# Side-chain substitutions in a minibinder designed against ribosomal protein uL30

The target was large ribosomal subunit protein uL30 from Chloroflexota: MKLLQRLKKTRRLRMMMMARLKIRWDRSQIGYPEDQRRTIRALGLRRLHQTIERDDSPTIRGMLHKVRHLISVEILEGGTK

The starting design was an 84-residue minibinder: PLSREEIEERLEEIVEIAEEMPDSSEAMSILTYFVNIVLGGSANVAAELRRFLRWYADYFDNHPELREAVEELAEEVIREAEAQ

In silico complex, binder last:
């Protein structure tokens, strides 16, 4: 295995472990169970089409899974502070 | 037992598959979580992987190109964690 390829692969996985989540609220919660509405509020989404950033964690992933049909998630590379 | 390097090689192969997919953004989001579970060093990795596979079962049923590689690695990691 070439050293350069190995360094690129290792760096990529480390970038993924450092990534933050960019979450966008795409669809209204109207007509869905109340626990999904509470989950949207708990994520910090207050307006339809709002985008927020959250750390990747098991708790956040559970919330995202529960409302996965209402939101979009993108991986946000680190770097801008 | 799988070494860290072997696990990382398997993860990189899975990530390459996801990057070639038409809707790679969703695949990469899901795989980022998978990578964090596998490489995160949690004492509960087997439970977390079982939950991950359950949460995304429908996704993987619709994406067989990822499913095989992800499930195979996940099952090997679970097996090794539970053998200790």
């Amino acid at each position: 295995m070439k050293l350069l390829q190995r360094l690129k692969k290792t760096r990529r996985l480390r970038m993924m472990m450092m990534a933050r989540l960019k979450i966008r609220w795409d669809r209204s919660q109207i007509g869905y169970p109340e626990d999904q509405r509470r989950t949207i509020r708990a994520l910090g989404l207050r307006r339809l089409h709002q985008t927020i950033e959250r750390d990747d964690s098991p708790t956040i992933r559970g919330m995202l899974h529960k409302v996965r049909h209402l939101i979009s998630v993108e991986i946000l590379e680190g770097g801008t502070k | 037992p799988l070494s860290r390097e072997e696990i990382e090689e398997r993860l990189e192969e899975i990530v390459e598959i996801a990057e070639e997919m038409p809707d790679s953004s969703e695949a990469m989001s899901i795989l980022t979580y998978f990578v964090n579970i596998v490489l995160g060093g949690s004492a509960n990795v087997a439970a977390e992987l079982r939950r991950f596979l359950r949460w995304y079962a429908d996704y993987f049923d619709n994406h067989p190109e990822l499913r095989e590689a992800v499930e195979e690695l996940a099952e090997e990691v679970i097996r090794e964690a539970e053998a200790q």

The site had two parts. One was a helical stretch of the target, running from basic Arg6, Lys9 and Arg12 to hydrophobic Leu13, Met16 and Met17. The other comprised Pro58, Arg61, Gly62, Leu64 and His65 on another helix, with the strand residues Leu21, Val73 and Ile75. Binder helix 1 lay along the first part, helix 3 met the second, and helix 2 reached both.

All structures and binding outcomes described here were computed, and none was measured. Each mutant was made from the best design so far, the current lead, and compared with it.

## Helix 2 and the target's methionines

The first mutant carried tryptophan in place of Asn36, which had rested against target Met17. It was predicted to be a far poorer binder than the starting design. No reliable bound arrangement emerged, so its contacts could not be read, but the large indole ring may have lacked room.

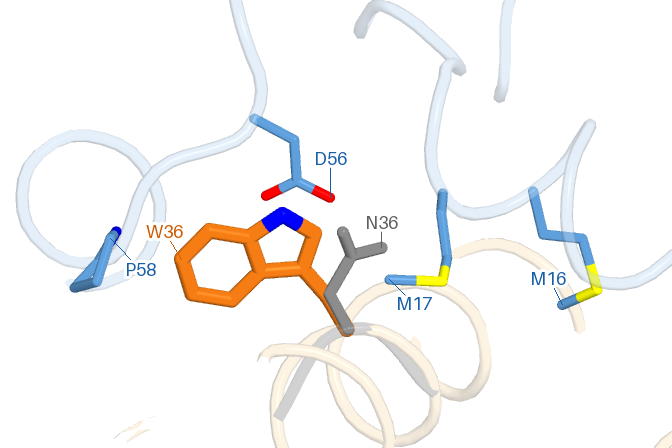
Tryptophan in place of Asn36, overlaid on the earlier pose near target Met16, Met17, Asp56 and Pro58, with the old side chain gray, the new one orange and target residues blue. In every panel, a dashed line is a polar contact in that particular model; the text follows the consensus of the predictions, so the two can differ.

Phenylalanine was tried in place of Val35, a neighbour of target Leu13. Predicted binding fell sharply, and the complex could not be modelled with confidence. The substitution kept the position hydrophobic, which suggested that size or shape was the difficulty.

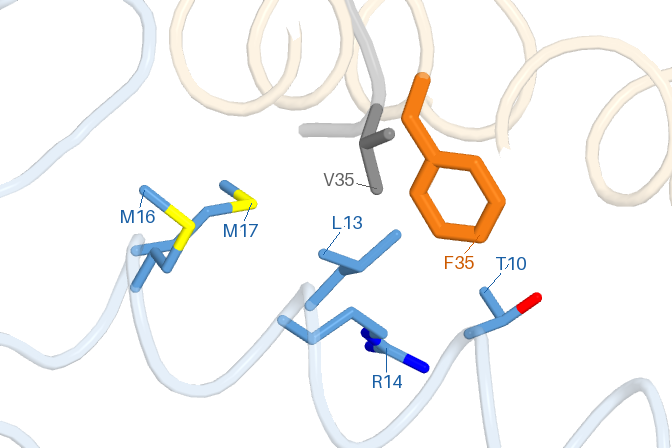
Phenylalanine in place of Val35, with target Thr10, Leu13, Arg14, Met16 and Met17.

The next mutant combined alanine in place of Met28 with valine in place of Asn36, residues that had touched target Met16 and Met17, respectively. Expected affinity dropped steeply, again without a dependable pose. Alanine offers less packing surface and valine cannot hydrogen-bond through its side chain, but the two effects could not be separated.

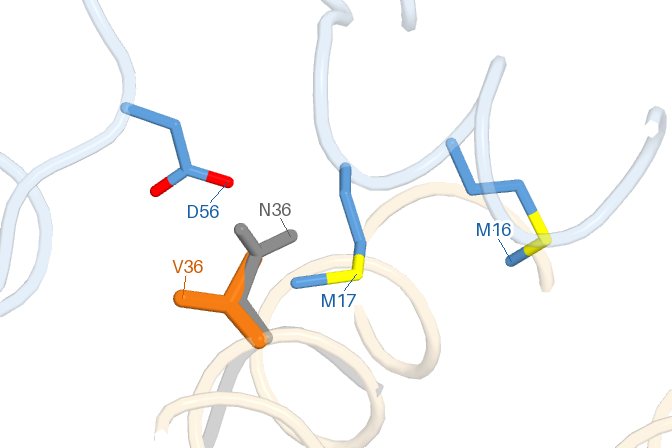
Valine in place of Asn36, overlaid on the earlier pose near target Met16, Met17 and Asp56.

## Around Arg12, Arg61 and His65

Arginine in place of Glu19 was paired with tryptophan in place of Tyr33. The glutamate had formed a salt bridge with target Arg12, and the tyrosine had lain against target Arg61. Under these substitutions, modelled binding was much worse and the binder's placement uncertain. Charge repulsion from Arg12, the bulkier ring, or both could have been responsible.

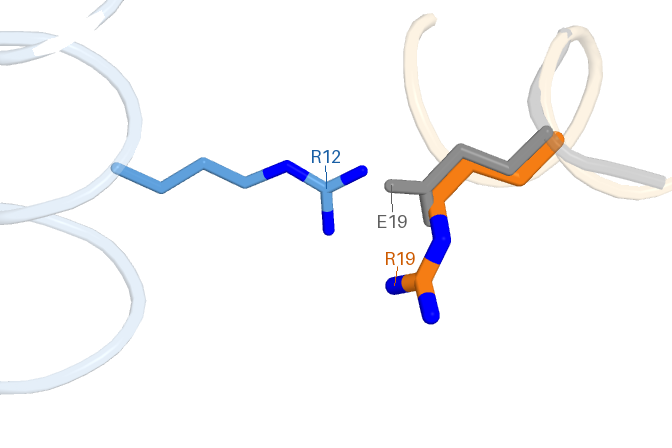
Arginine in place of Glu19, overlaid on the earlier pose beside target Arg12.

Another mutant had tyrosine in place of Ser29, which had hydrogen-bonded to target Arg61 and touched Ile75. The predicted consequence was greatly strengthened binding, and this mutant became the current lead. Tyr29 kept a backbone hydrogen bond with Arg61 and packed against target Leu21, Arg61, Val73 and Ile75, while binder Val35 gained contact with target Met16. The ring probably filled a largely hydrophobic space that serine had left open, more than repaying the loss of one hydrogen bond.

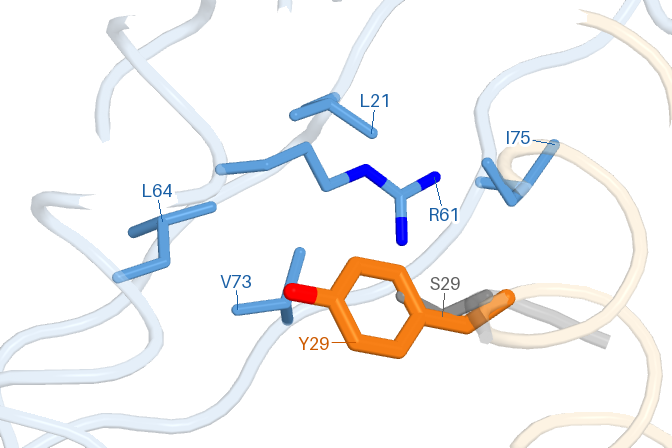
Tyrosine in place of Ser29, among target Leu21, Arg61, Leu64, Val73 and Ile75.

Aspartate was introduced in place of Trp55, whose ring had covered target Arg61, Gly62 and His65. The model indicated a weaker interface, and the lead was retained. Of those partners, Asp55 kept only His65, through packing and a backbone hydrogen bond. Elsewhere, binder Glu5 gained a salt bridge with target Arg6, but binder Tyr29 lost touch with target Leu21. A small carboxylate apparently could not replace the broad indole surface, even beside an arginine.

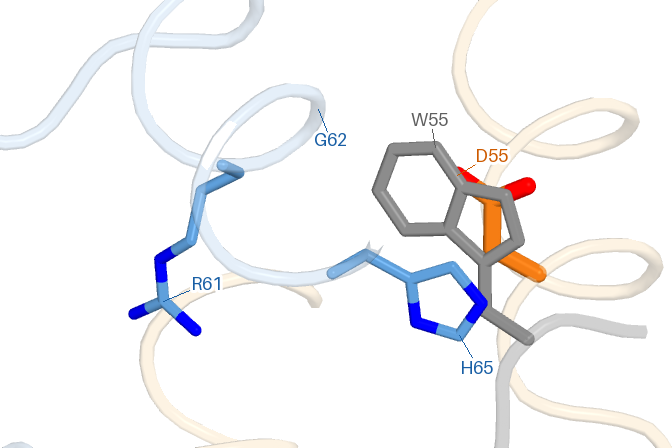
Aspartate in place of Trp55, with target Arg61, Gly62 and His65.

## Helix 1 and the flanks of the interface

One mutant carried aspartate in place of Glu12. In the lead, this glutamate had formed a salt bridge with target Arg6, hydrogen-bonded to Thr10, and packed against Lys9 and Leu13. The mutant was predicted to be about on par with the lead and was not adopted. Asp12 retained the packing but shifted its polar contacts to target Arg12, which also gained a salt bridge from binder Glu16. One set of polar interactions seemed to have been traded for a comparable one.

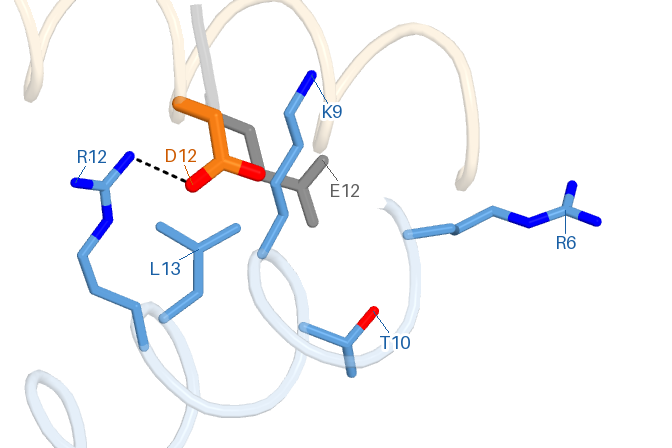
Aspartate in place of Glu12, with target Arg6, Lys9, Thr10, Arg12 and Leu13.

Aspartate was next placed at both Glu5, which had no persistent target contact in the lead, and Trp55, the partner of target Arg61, Gly62 and His65. Computed binding after these substitutions was reduced. Asp5 found no lasting partner, Asp55 touched only His65, and binder Tyr29 again lost target Leu21. The resemblance to the single Asp55 mutant pointed to removal of the tryptophan as the likely cause.

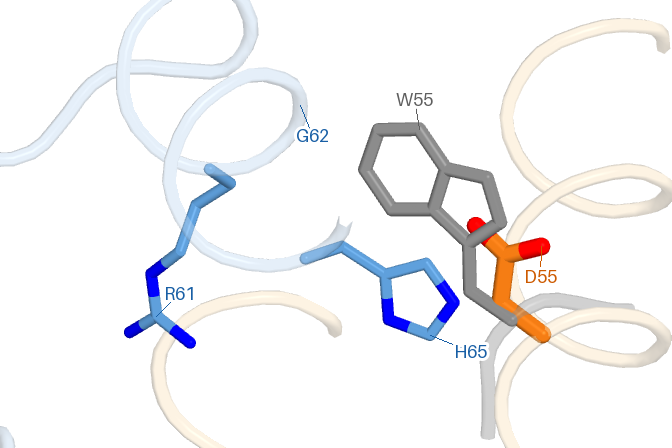
Aspartate in place of Trp55 in the mutant also carrying Asp5, with target Arg61, Gly62 and His65.

Tryptophan in place of Met28, which had contacted target Met16, was likewise combined with aspartate in place of Trp55 on the target's Arg61 helix. Predicted affinity went down. Trp28 reached target Arg12 as well as Met16, and binder Glu48 met target Pro58, but Asp55 held only His65 and the Tyr29 contact with Leu21 was again absent. Whatever Trp28 contributed, it did not appear to make up for Trp55.

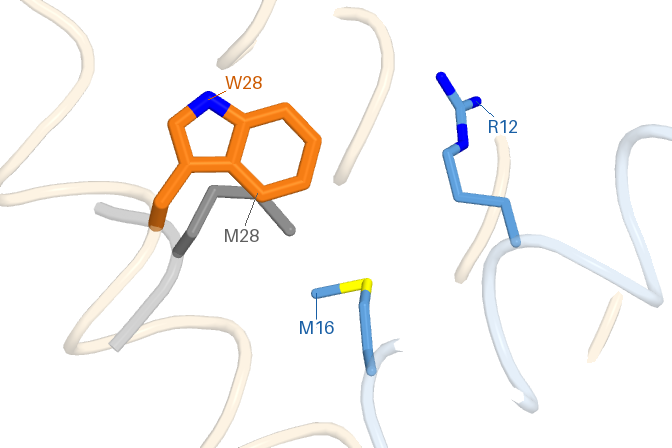
Tryptophan in place of Met28, with target Arg12 and Met16.

## The middle of helix 2

Glutamate was tested in place of Asn36, the residue against target Met17. Under this substitution, predicted binding was far worse, and no trustworthy complex was obtained. Together with the tryptophan and valine mutants, this suggested that a small, neutral, polar side chain suited the position, although the original contact with Met17 did not explain such sensitivity.

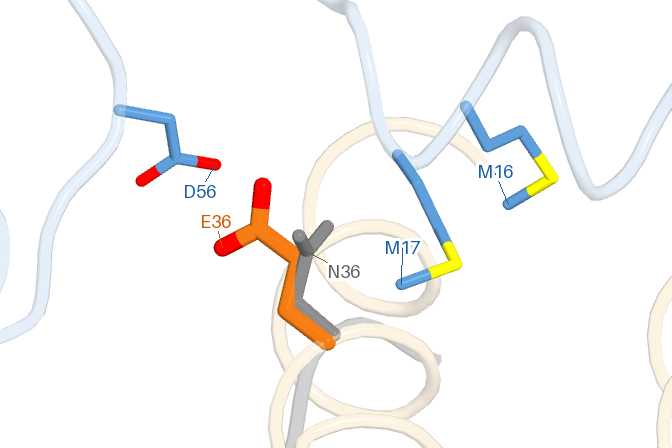
Glutamate in place of Asn36, overlaid on the earlier pose near target Met16, Met17 and Asp56.

Glutamine was put in place of Tyr33, which in the lead had lain against target Pro58 and Arg61. The computed consequence was severely weakened binding, with no well-defined pose. Aromatic rings stack well on proline and arginine, and a flexible amide probably could not do the same. Since the earlier Trp33 double mutant had also fared badly, a ring alone might not be sufficient.

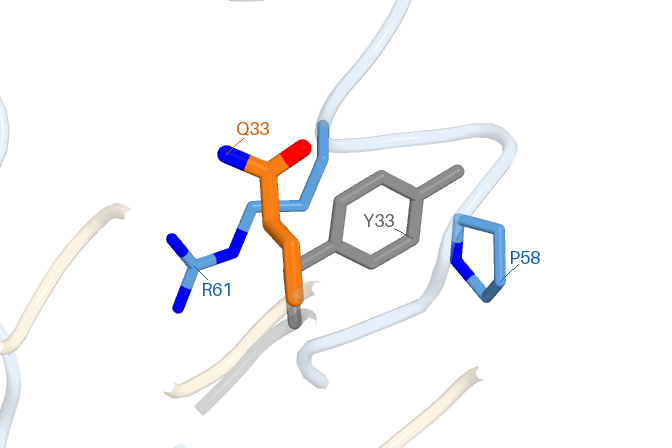
Glutamine in place of Tyr33, with target Pro58 and Arg61.

## Positions facing the target's basic residues

Glutamine in place of Glu9 removed a charge that had only grazed target Arg6. The model indicated an interface of about the same strength, and the lead was unchanged. Gln9 made no lasting target contact, so the glutamate had presumably contributed little.

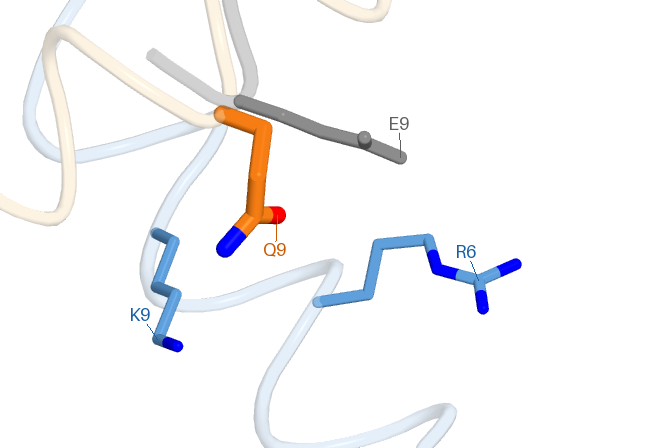
Glutamine in place of Glu9, with target Arg6 and Lys9.

Aspartate was then tried in place of Ile30, another residue in marginal contact, this time with target Arg61. The mutant was predicted to be a poorer binder than the lead. Asp30 still only brushed Arg61, although binder Asn36 and Tyr56 gained hydrogen bonds to the target's Met16 backbone and Arg61, respectively. These contacts did not explain the decline; the isoleucine may have supported the binder's own fold.

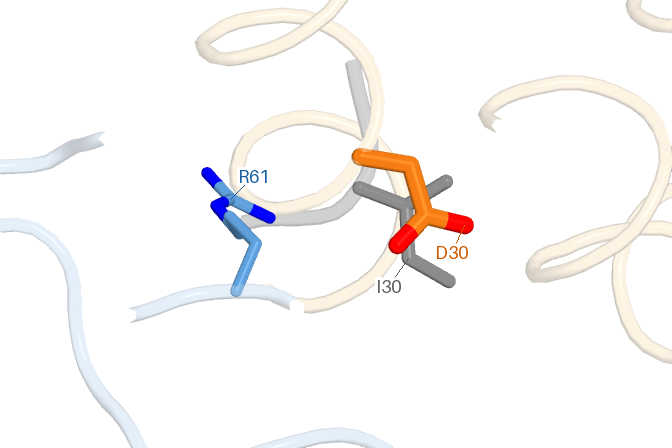
Aspartate in place of Ile30, beside target Arg61.

A double mutant carried aspartate in place of Glu9, at the fringe of target Arg6, and isoleucine in place of Val45, which had no regular target contact. Predicted binding after these substitutions improved, and both were carried into the new lead. Asp9 formed salt bridges with target Arg6 and Lys9, Ile45 still had no steady partner, and binder Glu12 lost a hydrogen bond to the target's Thr10 backbone. The shorter acid may have positioned its charge better, but neither substitution was tested alone, and an effect of Ile45 within the binder remained possible.

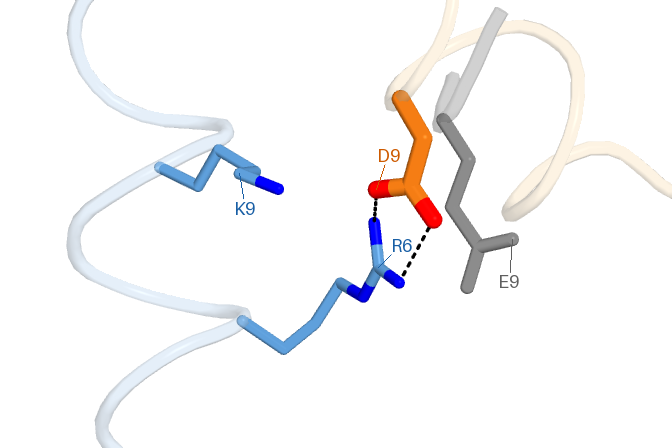
Aspartate in place of Glu9, with target Arg6 and Lys9.

Leucine was introduced in place of Glu12, which by then packed against target Lys9 and Leu13 and formed a salt bridge with Arg12. Expected affinity rose, and this mutant became the current lead. Leu12 gave up the salt bridge but kept both packing contacts. As glutamate and aspartate had performed alike, the gain probably came from a nonpolar surface better matched to Leu13 and the hydrocarbon stem of Lys9.

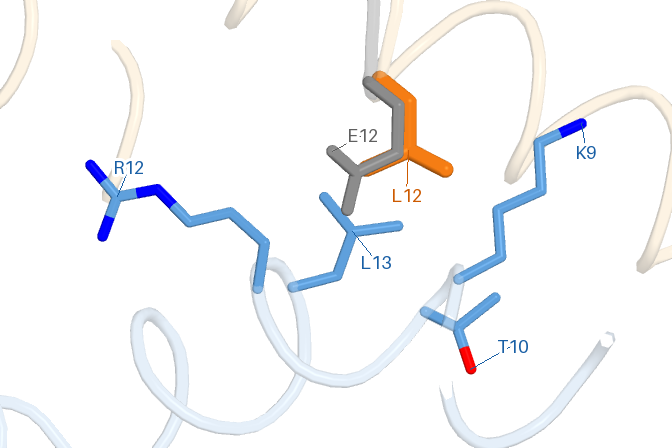
Leucine in place of Glu12, with target Lys9, Thr10, Arg12 and Leu13.

Aspartate in place of Ile30, still at the margin of target Arg61, was retested in this lead. Under the substitution, modelled binding was again worse. Binder Tyr56 once more gained a hydrogen bond to Arg61, but Asp30 had no stable target contact. The repeat was consistent with an indirect cost, perhaps because aspartate both removes hydrophobic bulk and tends to destabilize helices.

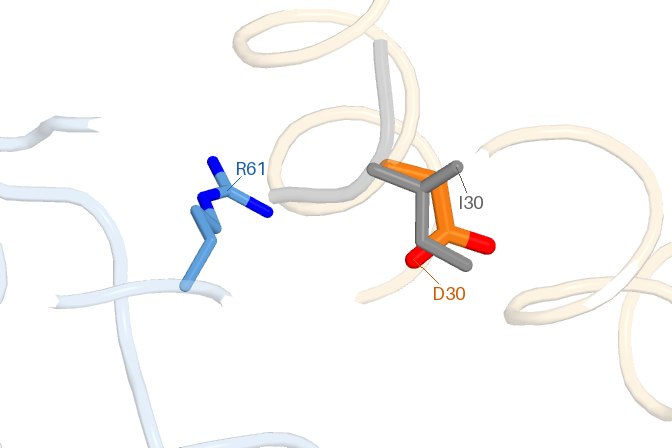
Aspartate in place of Ile30 in the Leu12 background, beside target Arg61.

Tyrosine in place of Leu12 was combined with valine in place of Tyr33. The leucine had touched target Lys9 and Leu13, and the original tyrosine had touched target Pro58 and Arg61. The predicted consequence was greatly weakened binding, without a credible pose. Given the Gln33 result, losing the ring at position 33 may have been enough, leaving the effect of Tyr12 unknown.

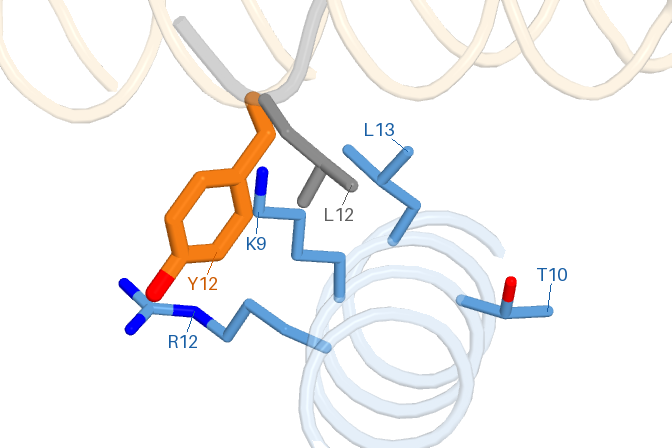
Tyrosine in place of Leu12, with target Lys9, Thr10, Arg12 and Leu13.

## The resulting interface

The best design overall carried Asp9, Leu12, Tyr29 and Ile45: PLSREEIEDRLLEIVEIAEEMPDSSEAMYILTYFVNIVLGGSANIAAELRRFLRWYADYFDNHPELREAVEELAEEVIREAEAQ

It was predicted to bind far better than the starting design, and its interface was modelled with confidence.

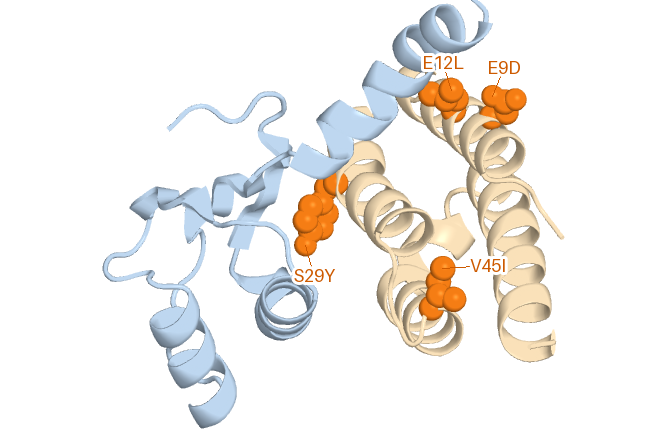
The whole final complex, with the target pale blue, the binder pale orange and the side chains that differ from the start as orange spheres.

Against this target, the predictions favored aromatic binder residues around the Arg61 helix. These were tyrosine at position 29 reaching target Leu21, Leu64, Val73 and Ile75, tyrosine at 33 against Pro58 and Arg61, and tryptophan at 55 across Arg61, Gly62 and His65. Along the target's Leu13, Met16 and Met17, they favored aliphatic packing, notably leucine at 12 and valine at 35, with asparagine kept at 36. Binder Leu11, Val15, Met28, Thr32 and Leu39 completed this surface, though none was varied alone.

Acidic binder residues lined the target's basic patch, with Glu8 and Asp9 at Arg6, Asp9 also at Lys9, and Glu19 at Arg12, but their individual worth was not isolated. The predictions argued against a bulky ring at 35, tryptophan or glutamate at 36, removal of the ring at 33, and aspartate at 30 or 55. A nearby arginine on the target was not, by itself, sufficient reason to place an acid on the binder.